# Nanobody replacements at the interface with a bacterial C-deglycosylation enzyme

An aromatic landmark, a tyrosine on a strand, stood out in the binding site on the target, the beta subunit of a bacterial C-deglycosylation enzyme. The site also included aliphatic and polar strand residues, helical segments and loops. All structures and binding outcomes described here were computed, and none was measured.

Target sequence: MLPDQIIEPDTLRTDDGRVSVSIRIPWYRALPLSSVSQVGLDIDGHQVPNESIVWRTAHGERYALDELPPRHDKWWFVLDSAVLEGDLPPLAEADEHEVHVVIGLYIPYVPAADGAPLVLEQDRKTMKLEAAA

Starting nanobody (VHH): QVQLVESGGGLVQPGGSLRLSCAASGFTSSNGVMTWVRQAPGKGPEWIATIFYNGGTYYADSTKGRFTISRDNAKNTLYLQMTSLKPEDTALYYCARQEIDFSEYKLLYYRGPGTQVTVSS

The two are predicted to dock like this:
């Protein structure tokens, strides 16, 4: 478990009404994309709508969050960055913004009894919002 | 007010089928993870199946291939279709919901009172 090591610093970008940030896997080994069961992205406490979020792999593949469950064949490796891209929420003018990412991972070998075998990880970082080059 | 209410349990013979329902109400988030759990007399809870907000489904080995989890988001209702029922499936079946509280960073847990399934000759 690697809490607080999800968000890559200085990767918060905006382009054409969209916002993006790069993230690293919060697990000690690679997991299939089907393990990514929940995603939350907030900027300054404003939630980026989940239906607007696109997951971009290190190889440039793009998936809506509801397209991840069948992706047992695509893996998120420890050294790979993924990109979360979604609708830019209304933000006040500021030099820096707080980015908050929450990832729920379905990991079947983690013990479970009265609920899903779910691991919850989160990270927060403050950084500039940059226009994409 | 948050509420989960199961229905559809009853007495069935071995080899029979049954469909359980779980009506959910009072939840403000659409991103919950929904789960069926069963508990036989004198045993601990046993996870059966889970469906995630993004449509992913996962099953315990003990019921895989015989039980199917599904949901109807328009009705806010979770289902468990059970087939090829065995006496060992006799238990109290309840649904549970897990969701993330983004303001306090914790996994919230809710469950219903359950519905009894009895598989007997």
């Amino acid at each position: 478990m690697l809490p607080d090591q999800i968000i890559e610093p200085d990767t918060l970008r905006t382009d054409d009404g969209r916002v993006s940030v790069s993230i690293r896997i919060p697990w000690y080994r690679a997991l299939p994309l089907s393990s990514v069961s929940q995603v939350g992205l907030d900027i300054d406490g404003h939630q980026v709508p989940n239906e607007s979020i696109v997951w971009r792999t290190a190889h440039g593949e793009r998936y809506a969050l509801d397209e991840l469950p069948p992706r047992h064949d695509k893996w998120w490796f420890v050294l790979d960055s993924a990109v979360l891209e979604g609708d830019l929420p209304p933000l006040a003018e500021a030099d820096e913004h707080e980015v908050h990412v929450v990832i729920g991972l379905y990991i079947p070998y983690v013990p479970a009894a009265d609920g899903a075998p779910l691991v919850l990880e989160q990270d927060r970082k403050t950084m500039k919002l940059e226009a994409a080059a | 007010q948050v509420q989960l209410v199961e229905s559809g349990g009853g007495l069935v013979q071995p080899g029979g089928s049954l469909r359980l329902s779980c009506a959910a109400s009072g939840f403000t988030s659409s991103n919950g993870v929904m789960t069926w759990v069963r508990q036989a007399p004198g045993k601990g809870p046993e996870w059966i199946a889970t469906i995630f907000y993004n449509g992913g489904t996962y099953y315990a080995d003990s019921t895989k291939g015989r039980f199917t989890i599904s949901r109807d988001n328009a009705k806010n209702t979770l289902y468990l279709q059970m087939t090829s029922l065995k006496p060992e499936d006799t238990a109290l079946y309840y649904c549970a919901r897990q969701e993330i509280d983004f303001s306090e960073y914790k996994l919230l847990y809710y469950r219903g009172p359950g519905t009894q399934v009895t598989v007997s000759s």

Numbering is sequential along each chain. That tyrosine, target Y106, lay against binder W47, F52 and Y58. Each design was made from and compared with the incumbent, the best design up to that point.

## I100L/Y105R/L107H

The CDR3 replacements I100L/Y105R/L107H were predicted to impair binding. Binder I100 had packed against target Q38, V102 and L120, and binder L107 against target L118. Binder Y105 had hydrogen-bonded to target H100 and touched target R124, which an arginine might repel. The design could not be placed reliably, and no single replacement could be blamed.

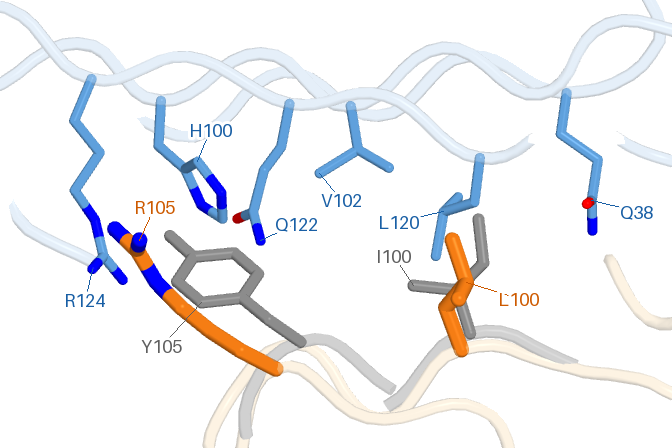
Y105R and I100L laid onto the incumbent's pose near target H100, V102 and R124, with old side chains gray, new ones orange and target residues blue. The close-ups each come from a single predicted structure, whose polar contacts are dashed; the description keeps to bonds found in a majority of the models.

## Y58L

Predicted affinity decreased with Y58L in CDR2. The tyrosine had rested on target Y106 and hydrogen-bonded to the backbone of target S34. Leucine offers neither ring nor hydroxyl, a plausible cause, although its own contacts were uncertain.

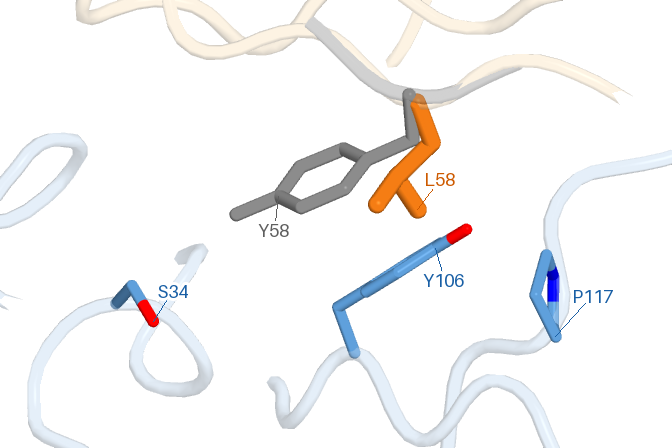
Y58L laid onto the incumbent's pose beside target S34, Y106 and P117.

## F102N

F102N scored below the incumbent. This CDR3 phenylalanine had covered target G40 and V102. No dependable pose emerged, but a small polar amide would probably cover that nonpolar strand surface poorly.

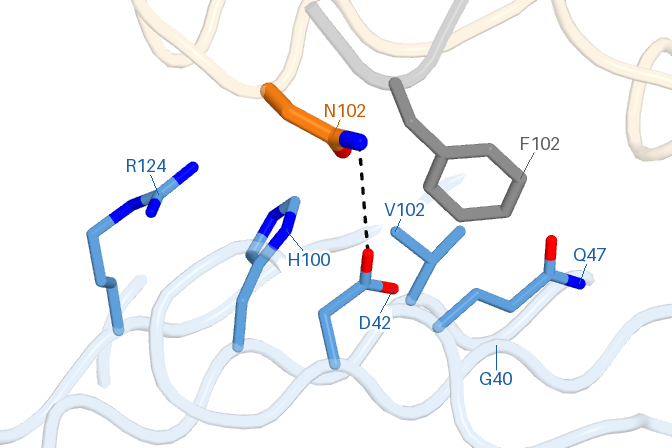
F102N with target G40, D42 and V102.

## V33I/Q98G/L107I

V33I/Q98G/L107I was computed to be unfavorable. Binder Q98 in CDR3 had touched target G115 and hydrogen-bonded to the backbone of target A116, and glycine removed its side chain. The isoleucines reshaped residues that had met target Q38 and L118. With the pose uncertain, these effects could not be separated.

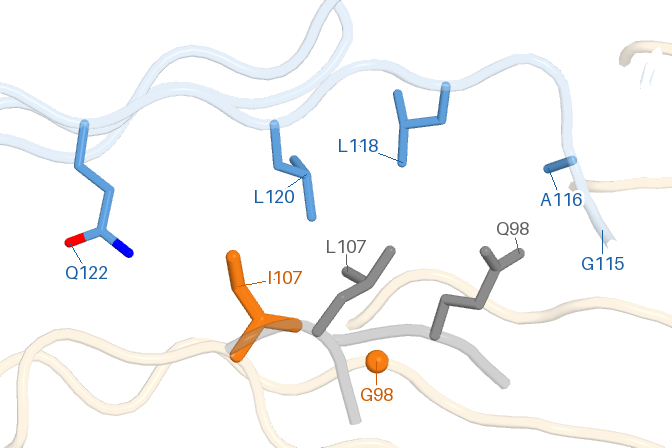
L107I and Q98G near target G115, A116 and L118.

## L107P

Predicted affinity was lower for L107P. The leucine had made a hydrophobic contact with target L118. Proline reaches less far and constrains the backbone, so it may have disturbed packing or CDR3 shape, though no reliable pose showed which.

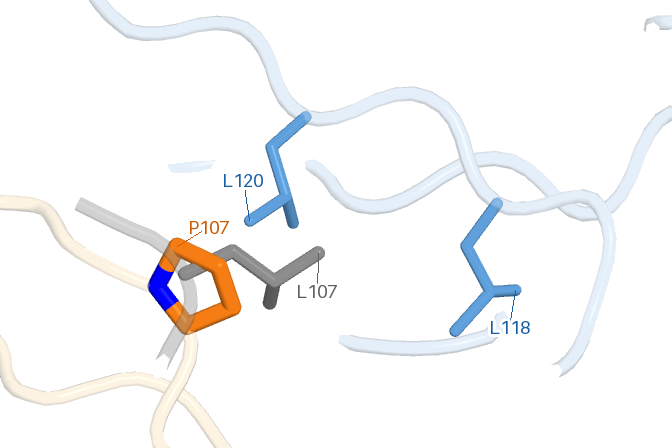
L107P beside target L118 and L120.

## N54T

N54T left predicted affinity about the same and was not kept. The CDR2 asparagine had hydrogen-bonded to the backbone of target V36 and touched target P69. Threonine instead packed against target D66, apparently an even exchange.

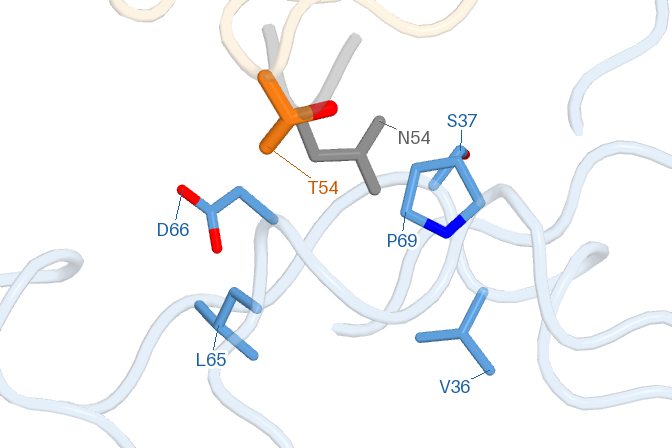
N54T among target V36, D66 and P69.

## F102H

F102H was predicted to impair binding. Histidine kept a ring where phenylalanine had met target G40 and V102, but its placement was unresolved. As with asparagine, a smaller, more polar side chain seemed ill suited to this patch.

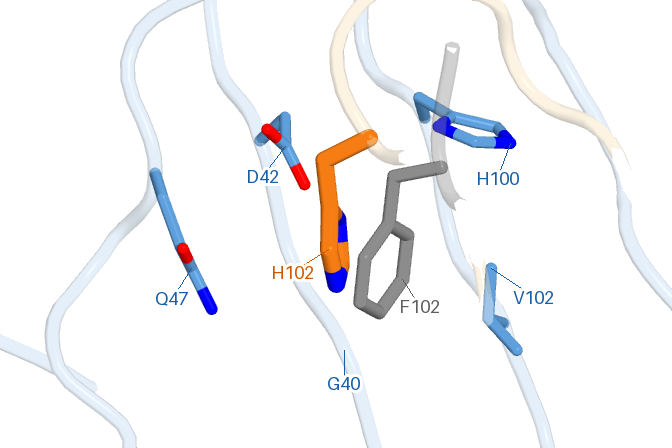
F102H with target G40, H100 and V102.

## V33A

The CDR1 replacement V33A scored below the incumbent. Valine had leaned on target Q38, and trimming it to a methyl group probably reduced that packing. The new contacts could not be established.

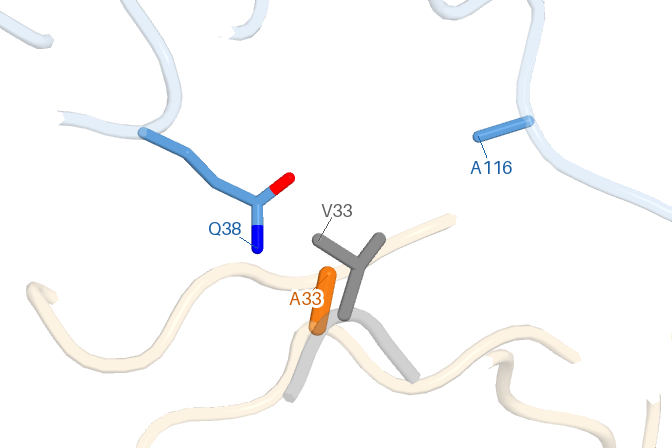
V33A laid onto the incumbent's pose near target Q38 and A116.

## Y58I/Q98F/I100L

With Y58I/Q98F/I100L, predicted affinity decreased. The design gave up the ring against target Y106 and the amide that had bonded to the backbone of target A116, and it shifted the side-chain branching beside target V102 and L120. It yielded no trustworthy pose, and any of these changes could have contributed.

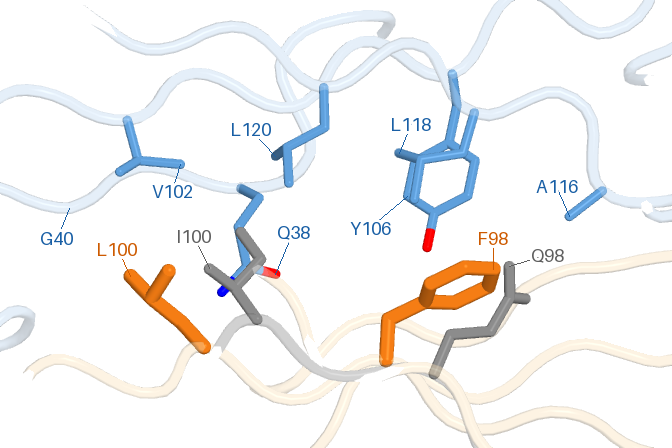
I100L and Q98F near target V102, A116 and L120.

## Y53N/Y58F/L107F

Y53N/Y58F/L107F was predicted to improve binding and became the incumbent. Binder Y53 had packed against target S37 and Q38, whereas N53 found no stable partner. Binder F58 stayed on target Y106 without the hydrogen bond to target S34, suggesting that the ring was what the earlier aliphatic replacements had lacked.

The larger binder F107 reached target L120 as well as L118. Nearby, binder Y105 traded packing against target H100 for target L120 and E121, adding a hydrogen bond to the L120 backbone, while binder T35 left target G115. Broader hydrophobic coverage may have helped, but no replacement was tested alone.

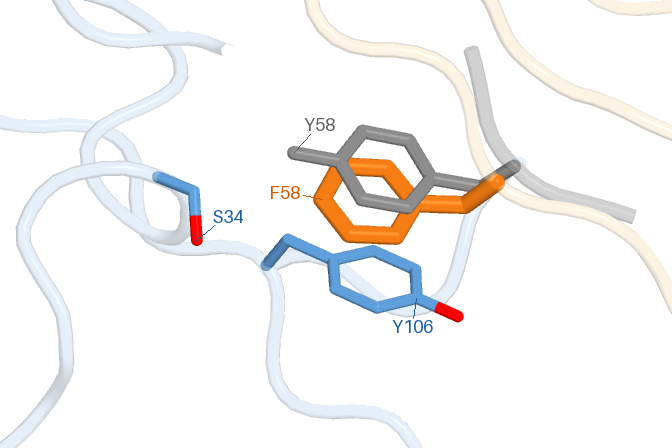
Y58F beside target S34 and Y106.

## V33L/Q98I/F107P

V33L/Q98I/F107P scored far below the new incumbent. Proline removed the ring spanning target L118 and L120, isoleucine could not reproduce glutamine's hydrogen bond to target A116, and leucine added bulk beside target Q38. The pose was unresolved, although the outcome agreed with that of L107P alone.

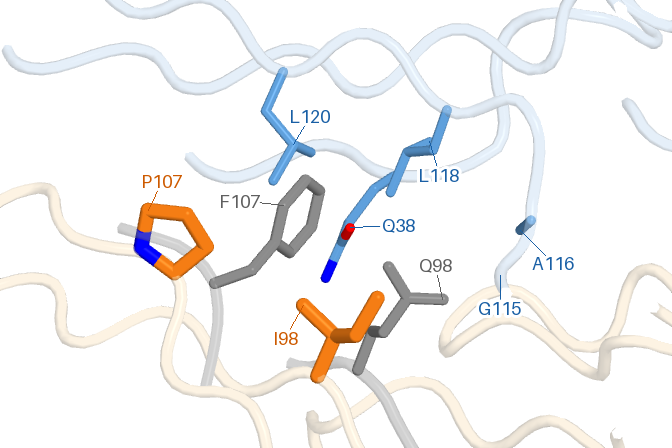
F107P and Q98I with target A116, L118 and L120.

## N54S

N54S was computed to be unfavorable. In this incumbent, the asparagine bonded to the backbone of target V36 and packed against target D66 and P69. Serine could not be placed with confidence. Threonine had been tolerated in the starting design, perhaps because its extra methyl group supplied compensating packing.

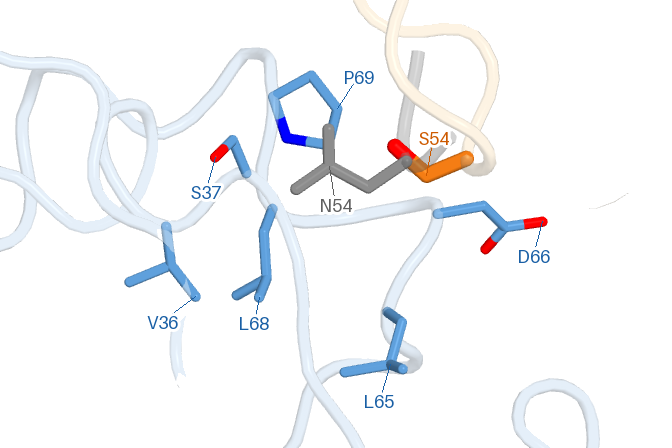
N54S among target V36, D66 and P69.

## T50R/F52L/Y109L

Predicted affinity was much lower for T50R/F52L/Y109L. In CDR2, T50 had touched target A116, and F52 had met target S37, Y106 and L118. In CDR3, Y109 had hydrogen-bonded to the backbone of target D114, which a leucine side chain cannot do. Arginine may also have crowded the target loop, but no reliable pose confirmed this.

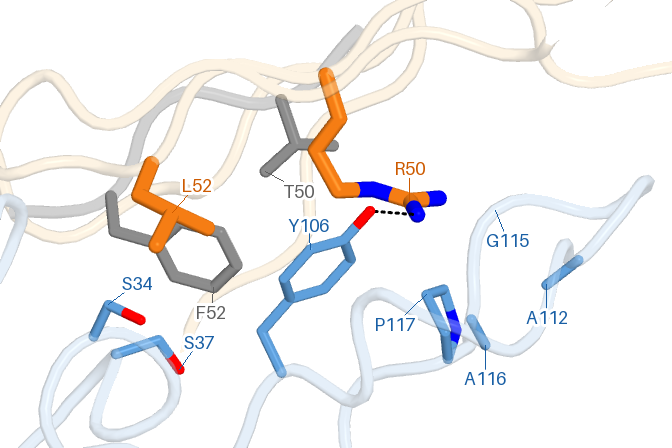
F52L and T50R near target S37, Y106 and A116.

## G55A/E99K/F102D

G55A/E99K/F102D was computed to be strongly unfavorable. Binder G55 and E99 had only grazed target P69 and Q38, respectively, whereas binder F102 had lain against target G40, D42 and V102. Aspartate plausibly sacrificed that packing and repelled target D42. The pose was uncertain, however, and the other replacements could have altered the binder's loops.

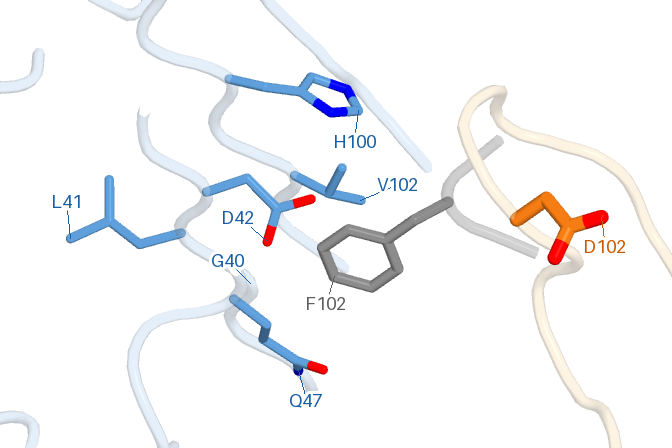
F102D laid onto the incumbent's pose near target G40, D42 and V102.

## N53Y/Q98T/F107L

Predicted affinity decreased sharply with N53Y/Q98T/F107L. The design restored the starting residues at binder positions 53 and 107, giving up the ring on target L118 and L120. Threonine was probably too short to bond to target A116 as glutamine had. Without a dependable pose, the cause remained open.

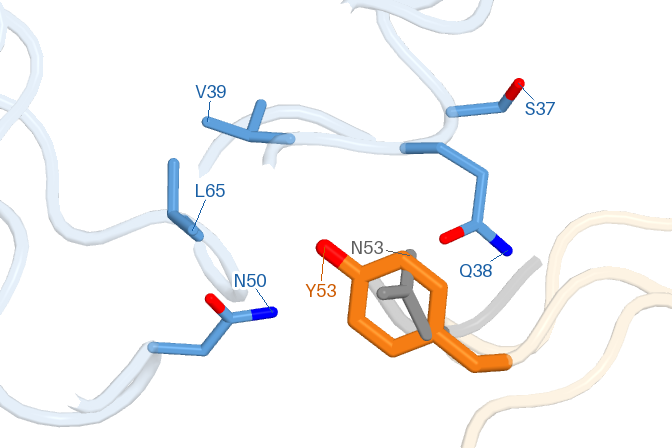
N53Y with target S37, Q38 and V39.

## F52G

F52G scored far above the incumbent and replaced it. Phenylalanine had packed against target S37, Y106 and L118, while glycine merely brushed S37. However, the neighboring binder N53 now formed a backbone-to-backbone hydrogen bond with target S37, packed against target Q38 and bonded to the backbone of target V39.

Removing the side chain apparently let CDR2 settle against this strand, through space or flexibility that leucine would not have provided. The gain came despite lost packing between binder framework residues V37 and P45 and the target loop at A113 and D114.

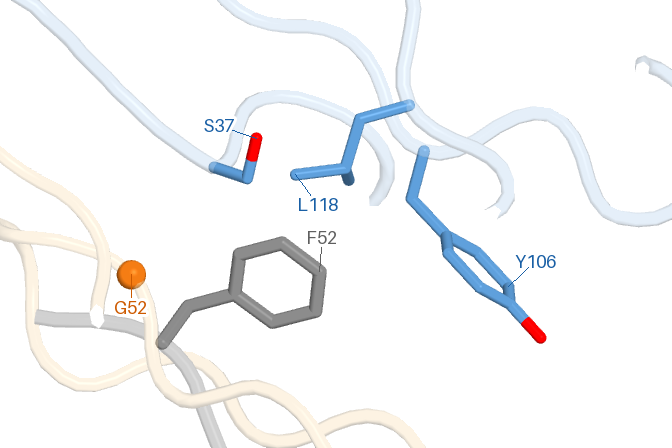
F52G beside target S37, Y106 and L118.

## The resulting design: F52G/Y53N/Y58F/L107F

The best design overall carried F52G/Y53N/Y58F/L107F. Its predicted affinity was far higher than that of the starting nanobody, and its interface was modelled with moderate confidence.

Final sequence: QVQLVESGGGLVQPGGSLRLSCAASGFTSSNGVMTWVRQAPGKGPEWIATIGNNGGTFYADSTKGRFTISRDNAKNTLYLQMTSLKPEDTALYYCARQEIDFSEYKFLYYRGPGTQVTVSS

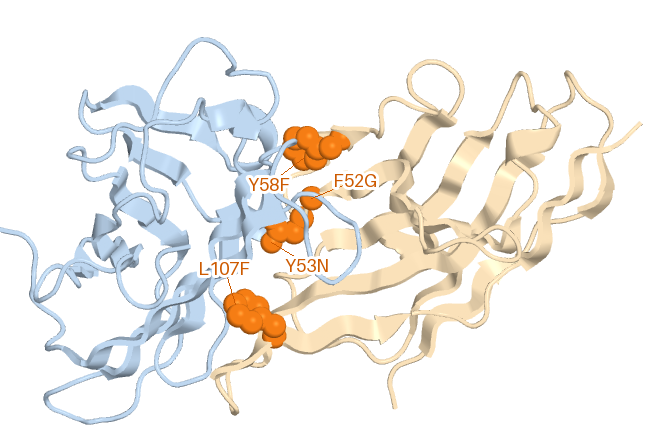
The whole final complex, with the target pale blue, the binder pale orange and side chains that differ from the start as orange spheres.

## What the predictions favored

In CDR2, the predictions favored glycine at 52 with asparagine at 53, a pairing that engaged the target backbone at S37 and V39. Binder position 54 accepted asparagine or threonine, and position 58 appeared to need an aromatic ring against target Y106. In CDR1, valine at 33 suited target Q38 better than alanine did.

In CDR3, the favored residues were hydrophobic or aromatic. Binder I100 ended on target V102, L120 and Q122, binder F102 on target D42 and H100, binder Y105 along target Q122 to R124, and binder F107 on target L120 and E121. Support for I100, Y105 and F107, as for keeping binder T50, Q98 and Y109, came only from combined replacements.

The predictions most directly disfavored smaller polar residues at binder position 102, proline at 107, leucine at 58, serine at 54 and alanine at 33. Overall, they favored broad side chains from CDR3 on the target's strands, with room for CDR2 to hydrogen-bond to the target backbone.